# Binding an mRNA interferase across a loop, a helix and an acidic tail

This site poses a mixed chemical problem. The target, an mRNA interferase from unclassified Candidatus Gracilibacteria, presents a loop of proline and aromatic rings, a helix with both charged and nonpolar side chains, and an aspartate-rich tail ending in phenylalanine. An 88-residue minibinder has to accommodate all of them at once. Every structure and outcome here is a computational prediction, with no assay behind it.

Target sequence: MFQKYDLVYVNLNPKKGHTQAGIRPCVVIQNNLFNSKSATLVVIPLTSNLKKPFPSEFIIKSSKENGLKEDSRFLGTQIITIDKDFIVEKIGELEKIYYKEVKNAIKITLDLDDDF

Starting binder: SRAARDRAARRIARRLRRTSNAYFFRRLFASEDLDRALVRAFKRAFRRGDLFGVIRLLRAFVRSSGIRPLTRAYLRQLISKLERKLAQ

Backbone model:
């Protein structure tokens, strides 16, 4: 069973708009209420390409807790729905120090504070 | 009236501080190559709730050569939102 803020490897093959995707680390962002009942999962992928992040992006440092092999950039604009059958394995859990950054990256991406 | 506009500006400035835009500004200053004096002036205006100063300095950032196109577009959208709220 997958939980929000789990790190998972997902088979993203093939991908439109960028290089041929293989297996990539992703952060689960779906509400836990839905995780046990849905055949799909909402995730955001990471890349090991550490370019200067846009405000919708940030760097997650690899750690034992999150299971990343290398520091990775959170691609906040790439909110994707995947079939759970494409999940290869859970590799860890995102540390709580990143939760605000995930939330704000999504808010920026979707303009969720447009009514303030 | 001037008083009504000033009250609206104060309300908007307070709300802006509590949105993801405050987070966006911190990321902006960490990630873009911006004039440090302009950044300091912006932080001062933002902290004081000086919405007109904030808008003026956002426009200066939009014109900056050190800002990436996606960031410039985001700032233009934000400026438009602030001006619309002031006009309400």
């Amino acid at each position: 069973m997958f939980q929000k803020y789990d790190l998972v490897y997902v088979n993203l093959n093939p991908k439109k708009g960028h290089t041929q995707a293989g297996i990539r680390p992703c952060v689960v962002i779906q509400n836990n209420l839905f995780n046990s009942k849905s055949a799909t999962l909402v995730v955001i992928p990471l890349t090991s390409n550490l370019k200067k992040p846009f405000p919708s992006e940030f760097i997650i440092k690899s750690s034992k807790e999150n299971g990343l092999k290398e520091d990775s950039r959170f691609l906040g604009t790439q909110i994707i729905t995947i079939d759970k059958d494409f999940i290869v394995e859970k590799i860890g859990e995102l540390e709580k120090i990143y939760y605000k950054e995930v939330k704000n990256a999504i808010k920026i991406t979707l303009d969720l504070d447009d009514d303030f | 009236s001037r008083a009504a506009r000033d009250r609206a500006a104060r309300r908007i400035a307070r709300r802006l501080r509590r949105t993801s835009n405050a987070y966006f500004f911190r990321r902006l200053f960490a990630s873009e190559d911006l004039d440090r004096a302009l950044v300091r002036a912006f932080k001062r205006a933002f902290r004081r709730g000086d919405l007109f100063g904030v808008i003026r300095l956002l426009r200066a950032f939009v014109r900056s050569s050190g800002i990436r196109p996606l960031t410039r577009a985001y700032l233009r959208q934000l400026i438009s939102k602030l001006e619309r709220k002031l006009a309400q």

Edits are always in the binder. Each variant is compared with the baseline, the best design up to that point.

## The target's acidic tail

K81Q replaces a helix 5 lysine that forms a salt bridge with target D111. Once it is made, the predicted interaction is weakened, and the edit is dropped. The variant cannot be placed reliably, so its contacts are unknown. Losing the charge with nothing to compensate is a plausible cause.

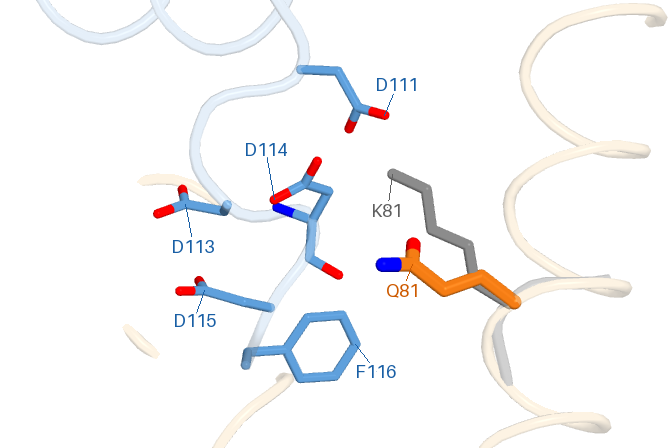
K81Q, overlaid on the earlier design's pose near target D111 and D113 to F116, with the old side chain gray, the new one orange and target residues blue. Only one of the repeated predictions is pictured each time, with dashes for its possible hydrogen bonds; the text goes by what most predictions agree on, which may be fewer bonds.

N21H changes a helix 2 asparagine that only grazes target F116. The prediction is an improvement, and H21 joins the baseline. The histidine rests against F116, probably because its ring offers the phenylalanine more surface than a small amide does.

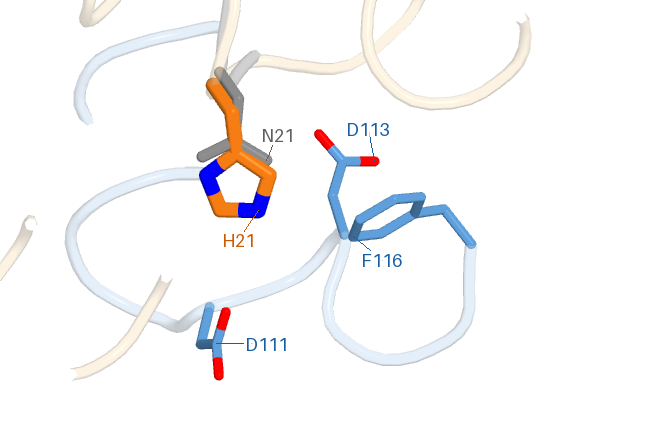
N21H with target D111, D113 and F116.

## Helix 2 and its neighbours

R15M and R27F come together. R15, in helix 1, lies against target F116, while R27, in helix 2, touches target P55 and F58 and hydrogen-bonds to the E57 backbone. For this pair, predicted binding is steady, and the baseline stands. M15 still meets F116, and F27 lies along target P53, F54 and P55. Binder F24 gains contact with F54, but R68 loses it and Y74 leaves target I108, so gains and losses may cancel.

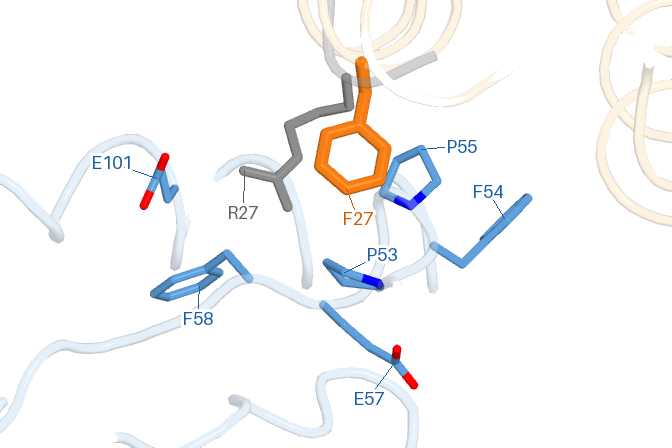
R27F with target P53, F54, P55, E57 and F58.

S20P and Y23R both alter helix 2. S20 touches target K107 and hydrogen-bonds to D113 through side chain and backbone, while Y23 lies across target E101, N104 and I108. The pair greatly weakens predicted binding and is discarded. No dependable pose emerges, and this variant alone cannot divide the blame.

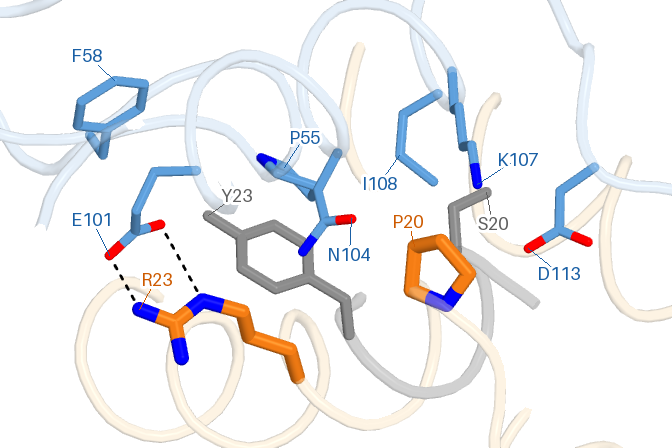
S20P and Y23R with target E101, N104, K107, I108 and D113.

R27M on its own replaces the arginine that reaches target P55, E57 and F58. With it in place, the modelled interaction is preserved, and the baseline keeps R27. Methionine retains only the P55 contact, and binder R26 no longer sits near the like charge of target K100. The hydrogen bond to E57 appears dispensable.

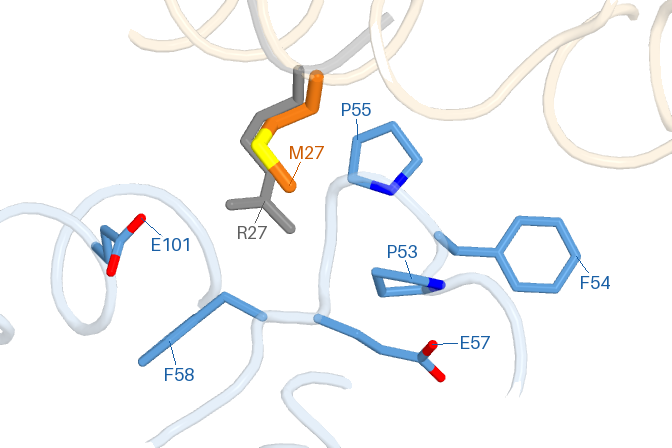
R27M with target P55, E57 and F58.

S20G removes the side chain that touches target K107 and bonds to D113. The computed result is a regression, so serine stays. Glycine keeps the backbone hydrogen bond but loses both side-chain interactions. Around target F116, binder T19 loses contact and L78 gains it. The missing hydroxyl is a likely cost, as is glycine's flexibility in a helix.

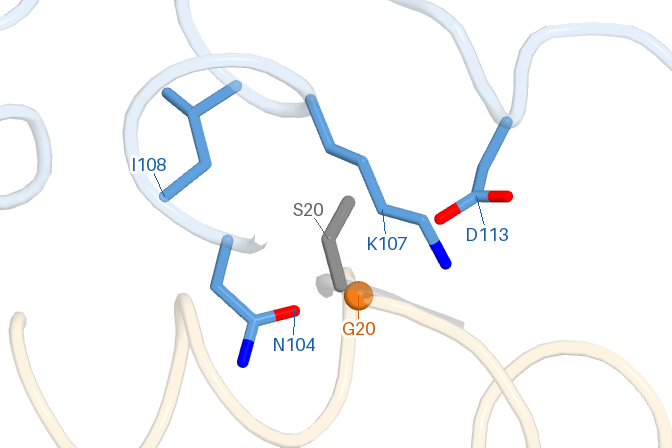
S20G with target N104, K107, I108 and D113.

## Along helix 5

K81R swaps the lysine paired with target D111 for another cation. Predicted binding is higher, and R81 is carried forward. Arginine keeps the salt bridge and also lies against target D114, while binder L78 meets F116. Its longer reach and broad guanidinium group probably let it cover more of the tail.

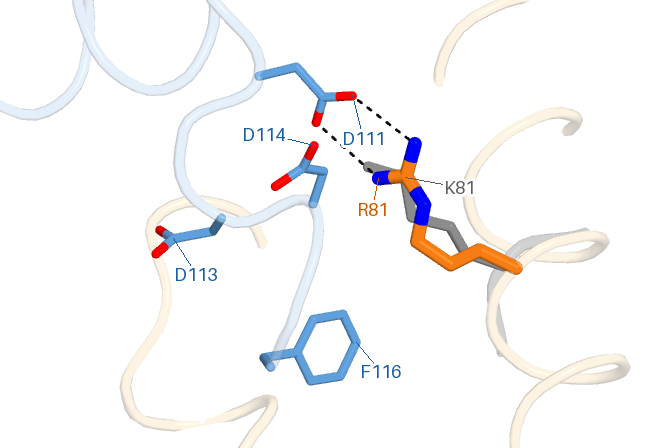
K81R with target D111, D113, D114 and F116.

P69E changes a helix 5 proline that has no lasting contact with the target. It leaves predicted binding as it is and is not kept. The glutamate also stays clear of the target, which probably explains the indifference.

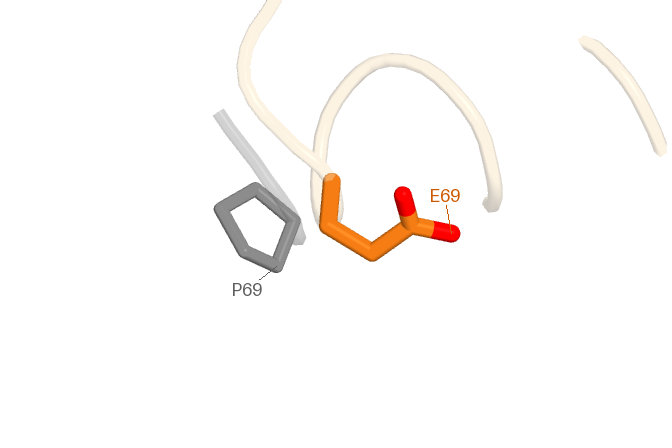
P69E, with no target residue close enough to draw.

## The faces of helix 2

S20P now comes alone, replacing the serine that touches target K107 and bonds to D113. Once it is made, the predicted interaction is severely undermined, and the edit is rejected. Proline touches both residues but hydrogen-bonds to neither. Binder T19 leaves target D113 and F116, and S31 stops resting on K52, although R81 gains F116. Proline lacks both a hydroxyl and a backbone NH, which may be why it costs more than glycine.

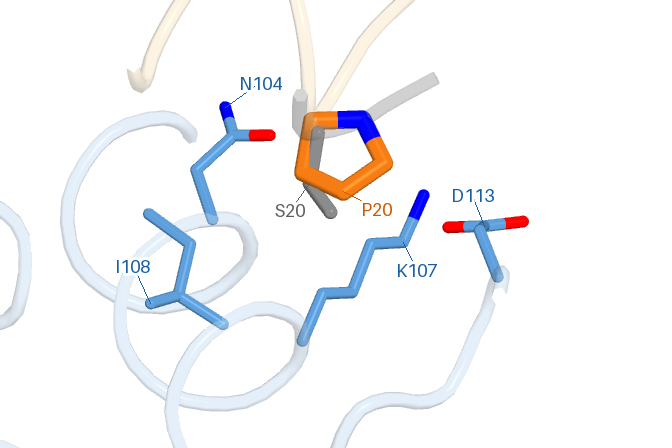
S20P with target N104, K107, I108 and D113.

F25L shrinks a helix 2 residue that makes no consistent target contact. The model gives an improvement, and L25 enters the baseline. Leucine does not engage the target either, and packing is lost between binder S31 and target K52 and between binder L78 and target F116. The contacts do not explain this gain.

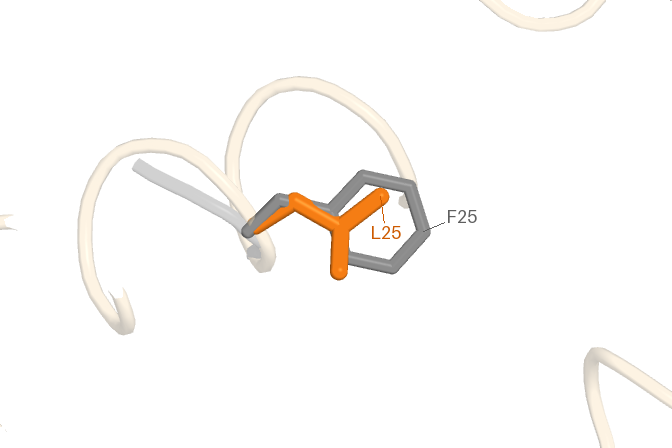
F25L, with no target residue near enough to show.

Y23F removes just the hydroxyl from the ring lying across target E101, N104 and I108. For this edit, predicted binding is far lower, and tyrosine stays. F23 keeps E101 and N104 but loses I108. Binder F24 also loses target F54, although R27 gains a salt bridge with E101. The hydroxyl has no identified hydrogen bond, so it may instead help seat the ring and its neighbours.

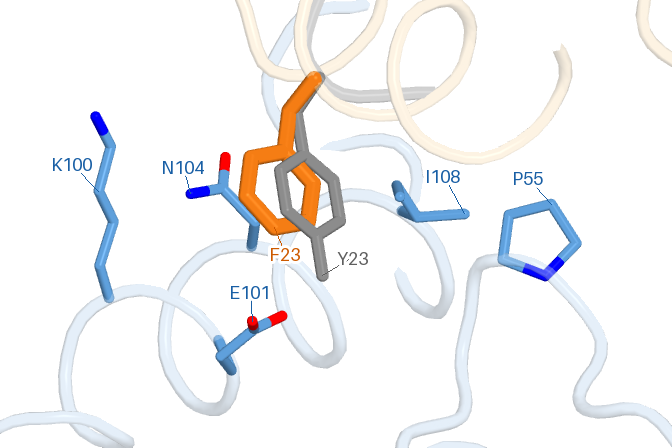
Y23F with target P55, E101, N104 and I108.

Y23R and R27A replace that same tyrosine and the arginine that touches target P55 and bonds to the E57 backbone. Together they sharply weaken predicted binding and are set aside. R23 forms a salt bridge with target E101 and touches N104 but misses I108, while A27 keeps only P55. Binder K85 loses its salt bridge with target D115. Neither edit is isolated, but the lost I108 contact echoes Y23F, and the new ion pair does not rescue the variant.

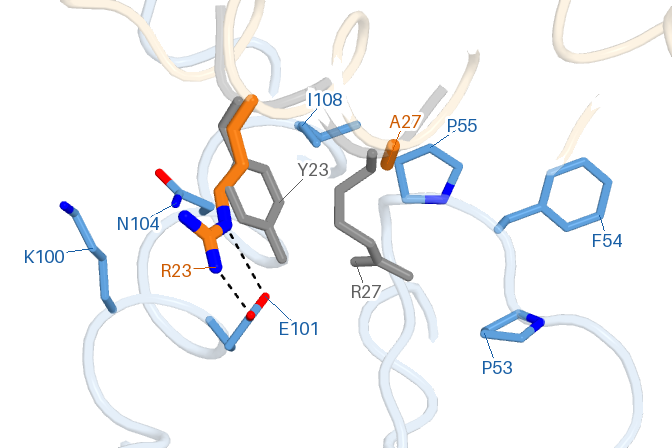
Y23R and R27A with target P55, E101, N104 and I108.

## The flanks and the aromatic middle

R68I and R81L replace arginines on opposite flanks. R68, in a loop, touches target K52 and F54 and bonds to the K52 backbone, close to that lysine's positive charge. R81 pairs with target D111 and touches D114. The modelled interaction is preserved, and the baseline is unchanged. I68 keeps only F54, and L81 lies against D114 and F116, while binder L82 leaves F116. Nonpolar contact and relief of charge repulsion may offset the lost polar bonds, so the D111 salt bridge is not always essential.

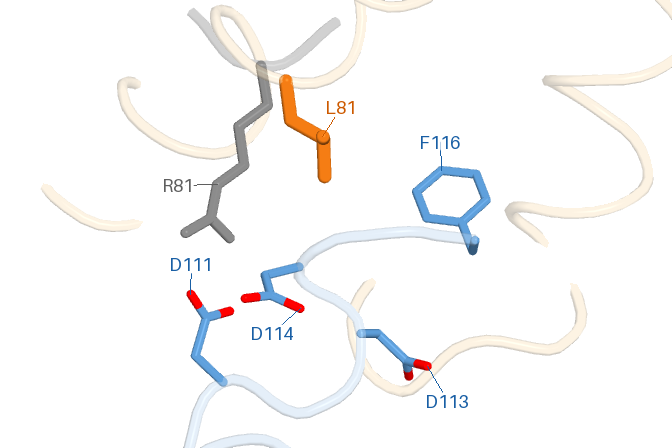
R81L with target D111, D113, D114 and F116.

Y23N and F24L replace adjacent rings in helix 2. Y23 covers target E101, N104 and I108, and F24 touches target F54, P55 and I108. The prediction is a large regression, and neither edit is kept. The binder's placement becomes uncertain. Shrinking both side chains plausibly hollows out the middle of the interface.

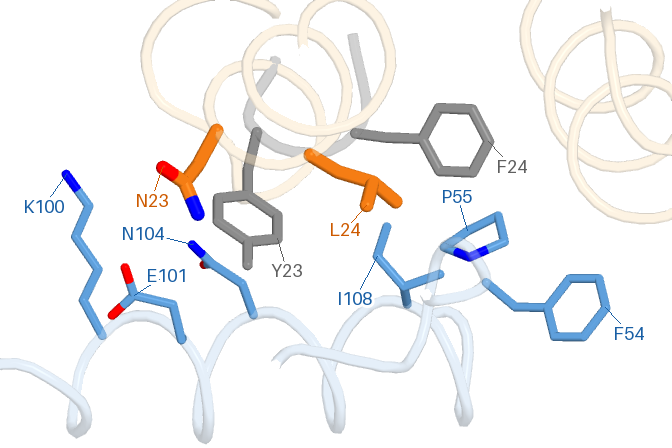
Y23N and F24L with target F54, P55, E101, N104 and I108.

R36P changes a helix 3 residue with no regular target contact, and its partner T71A changes a helix 5 residue that just brushes target F54. For the pair, predicted binding is higher, and both join the baseline. P36 remains off the interface and A71 still only skims F54. Binder R27 gains a salt bridge with target E101, and S31 settles against K52 again. A small shift in the binder's shape could be responsible, but neither edit can be credited alone.

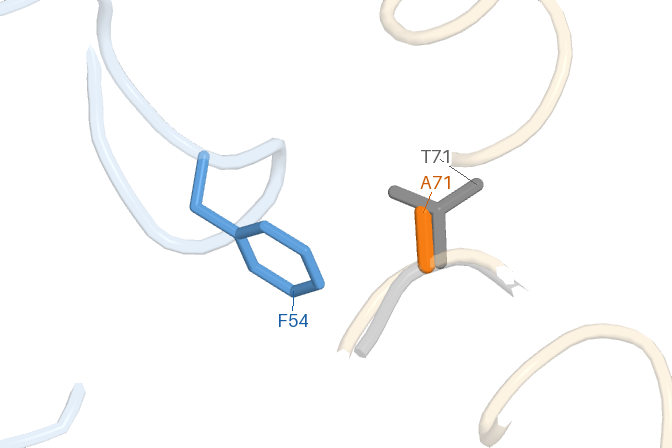
T71A with target F54.

L28V changes a helix 2 leucine in faint contact with target P55, while R81W replaces the arginine engaging target D111 and D114. The combination greatly weakens predicted binding and is dropped. No trustworthy pose is available. A bulky indole may fit the acidic tail poorly, or β-branched valine may disturb the helix.

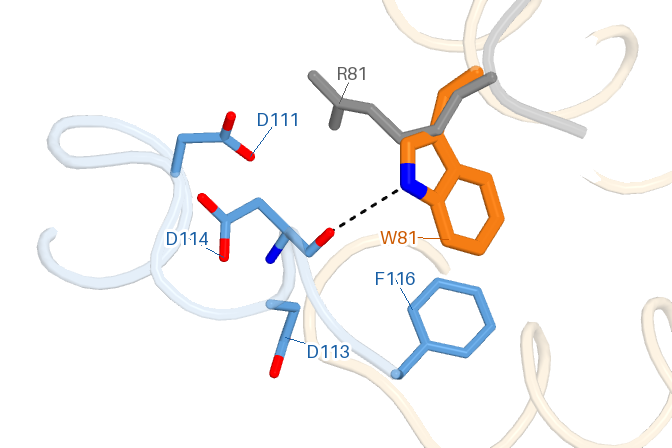
R81W with target D111, D113, D114 and F116.

F24L alone replaces the ring touching target F54, P55 and I108. Once it is made, the predicted interaction is much weaker, so phenylalanine stays. Leucine keeps P55 and I108 but loses F54, and binder L28 moves against P55. The larger, flat ring seems necessary to span the target's loop and helix fully.

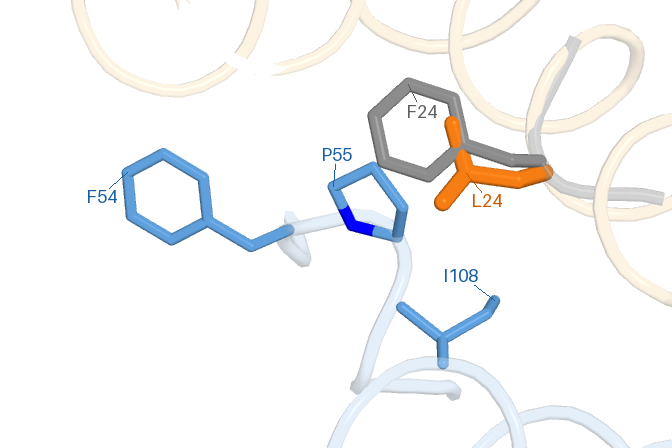
F24L with target F54, P55 and I108.

## The assembled interface

The best design overall carries N21H, F25L, R36P, T71A and K81R. It is predicted to bind far better than the starting design, with a confidently modelled interface.

Final binder: SRAARDRAARRIARRLRRTSHAYFLRRLFASEDLDPALVRAFKRAFRRGDLFGVIRLLRAFVRSSGIRPLARAYLRQLISRLERKLAQ

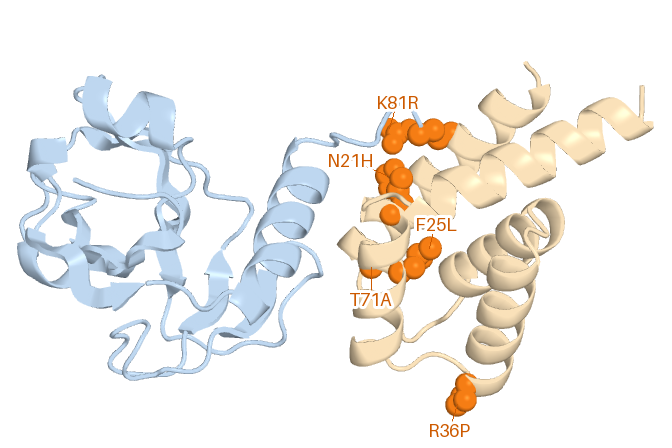
The final complex, with the target pale blue, the binder pale orange and side chains that differ from the start as orange spheres.

The predictions favor an aromatic middle on binder helix 2: tyrosine at 23 against target E101, N104 and I108, and phenylalanine at 24 spanning F54, P55 and I108. At 20 they favor serine, which bonds to target D113 through both hydroxyl and backbone.

At the tail, they favor enclosing target F116 with binder R15, L16, T19, H21, L82 and K85, with H21 also bonding to the D113 backbone and K85 pairing with D115. Arginine is the preferred residue at 81, facing D111 and D114, although leucine is tolerated alongside R68I. Binder positions 27 and 69 look more permissive, and the gains involving 25, 36 and 71 appear indirect.

The predictions argue against proline or glycine at 20, glutamine at 81, leucine at 24, and even so small a change at 23 as removing the tyrosine hydroxyl.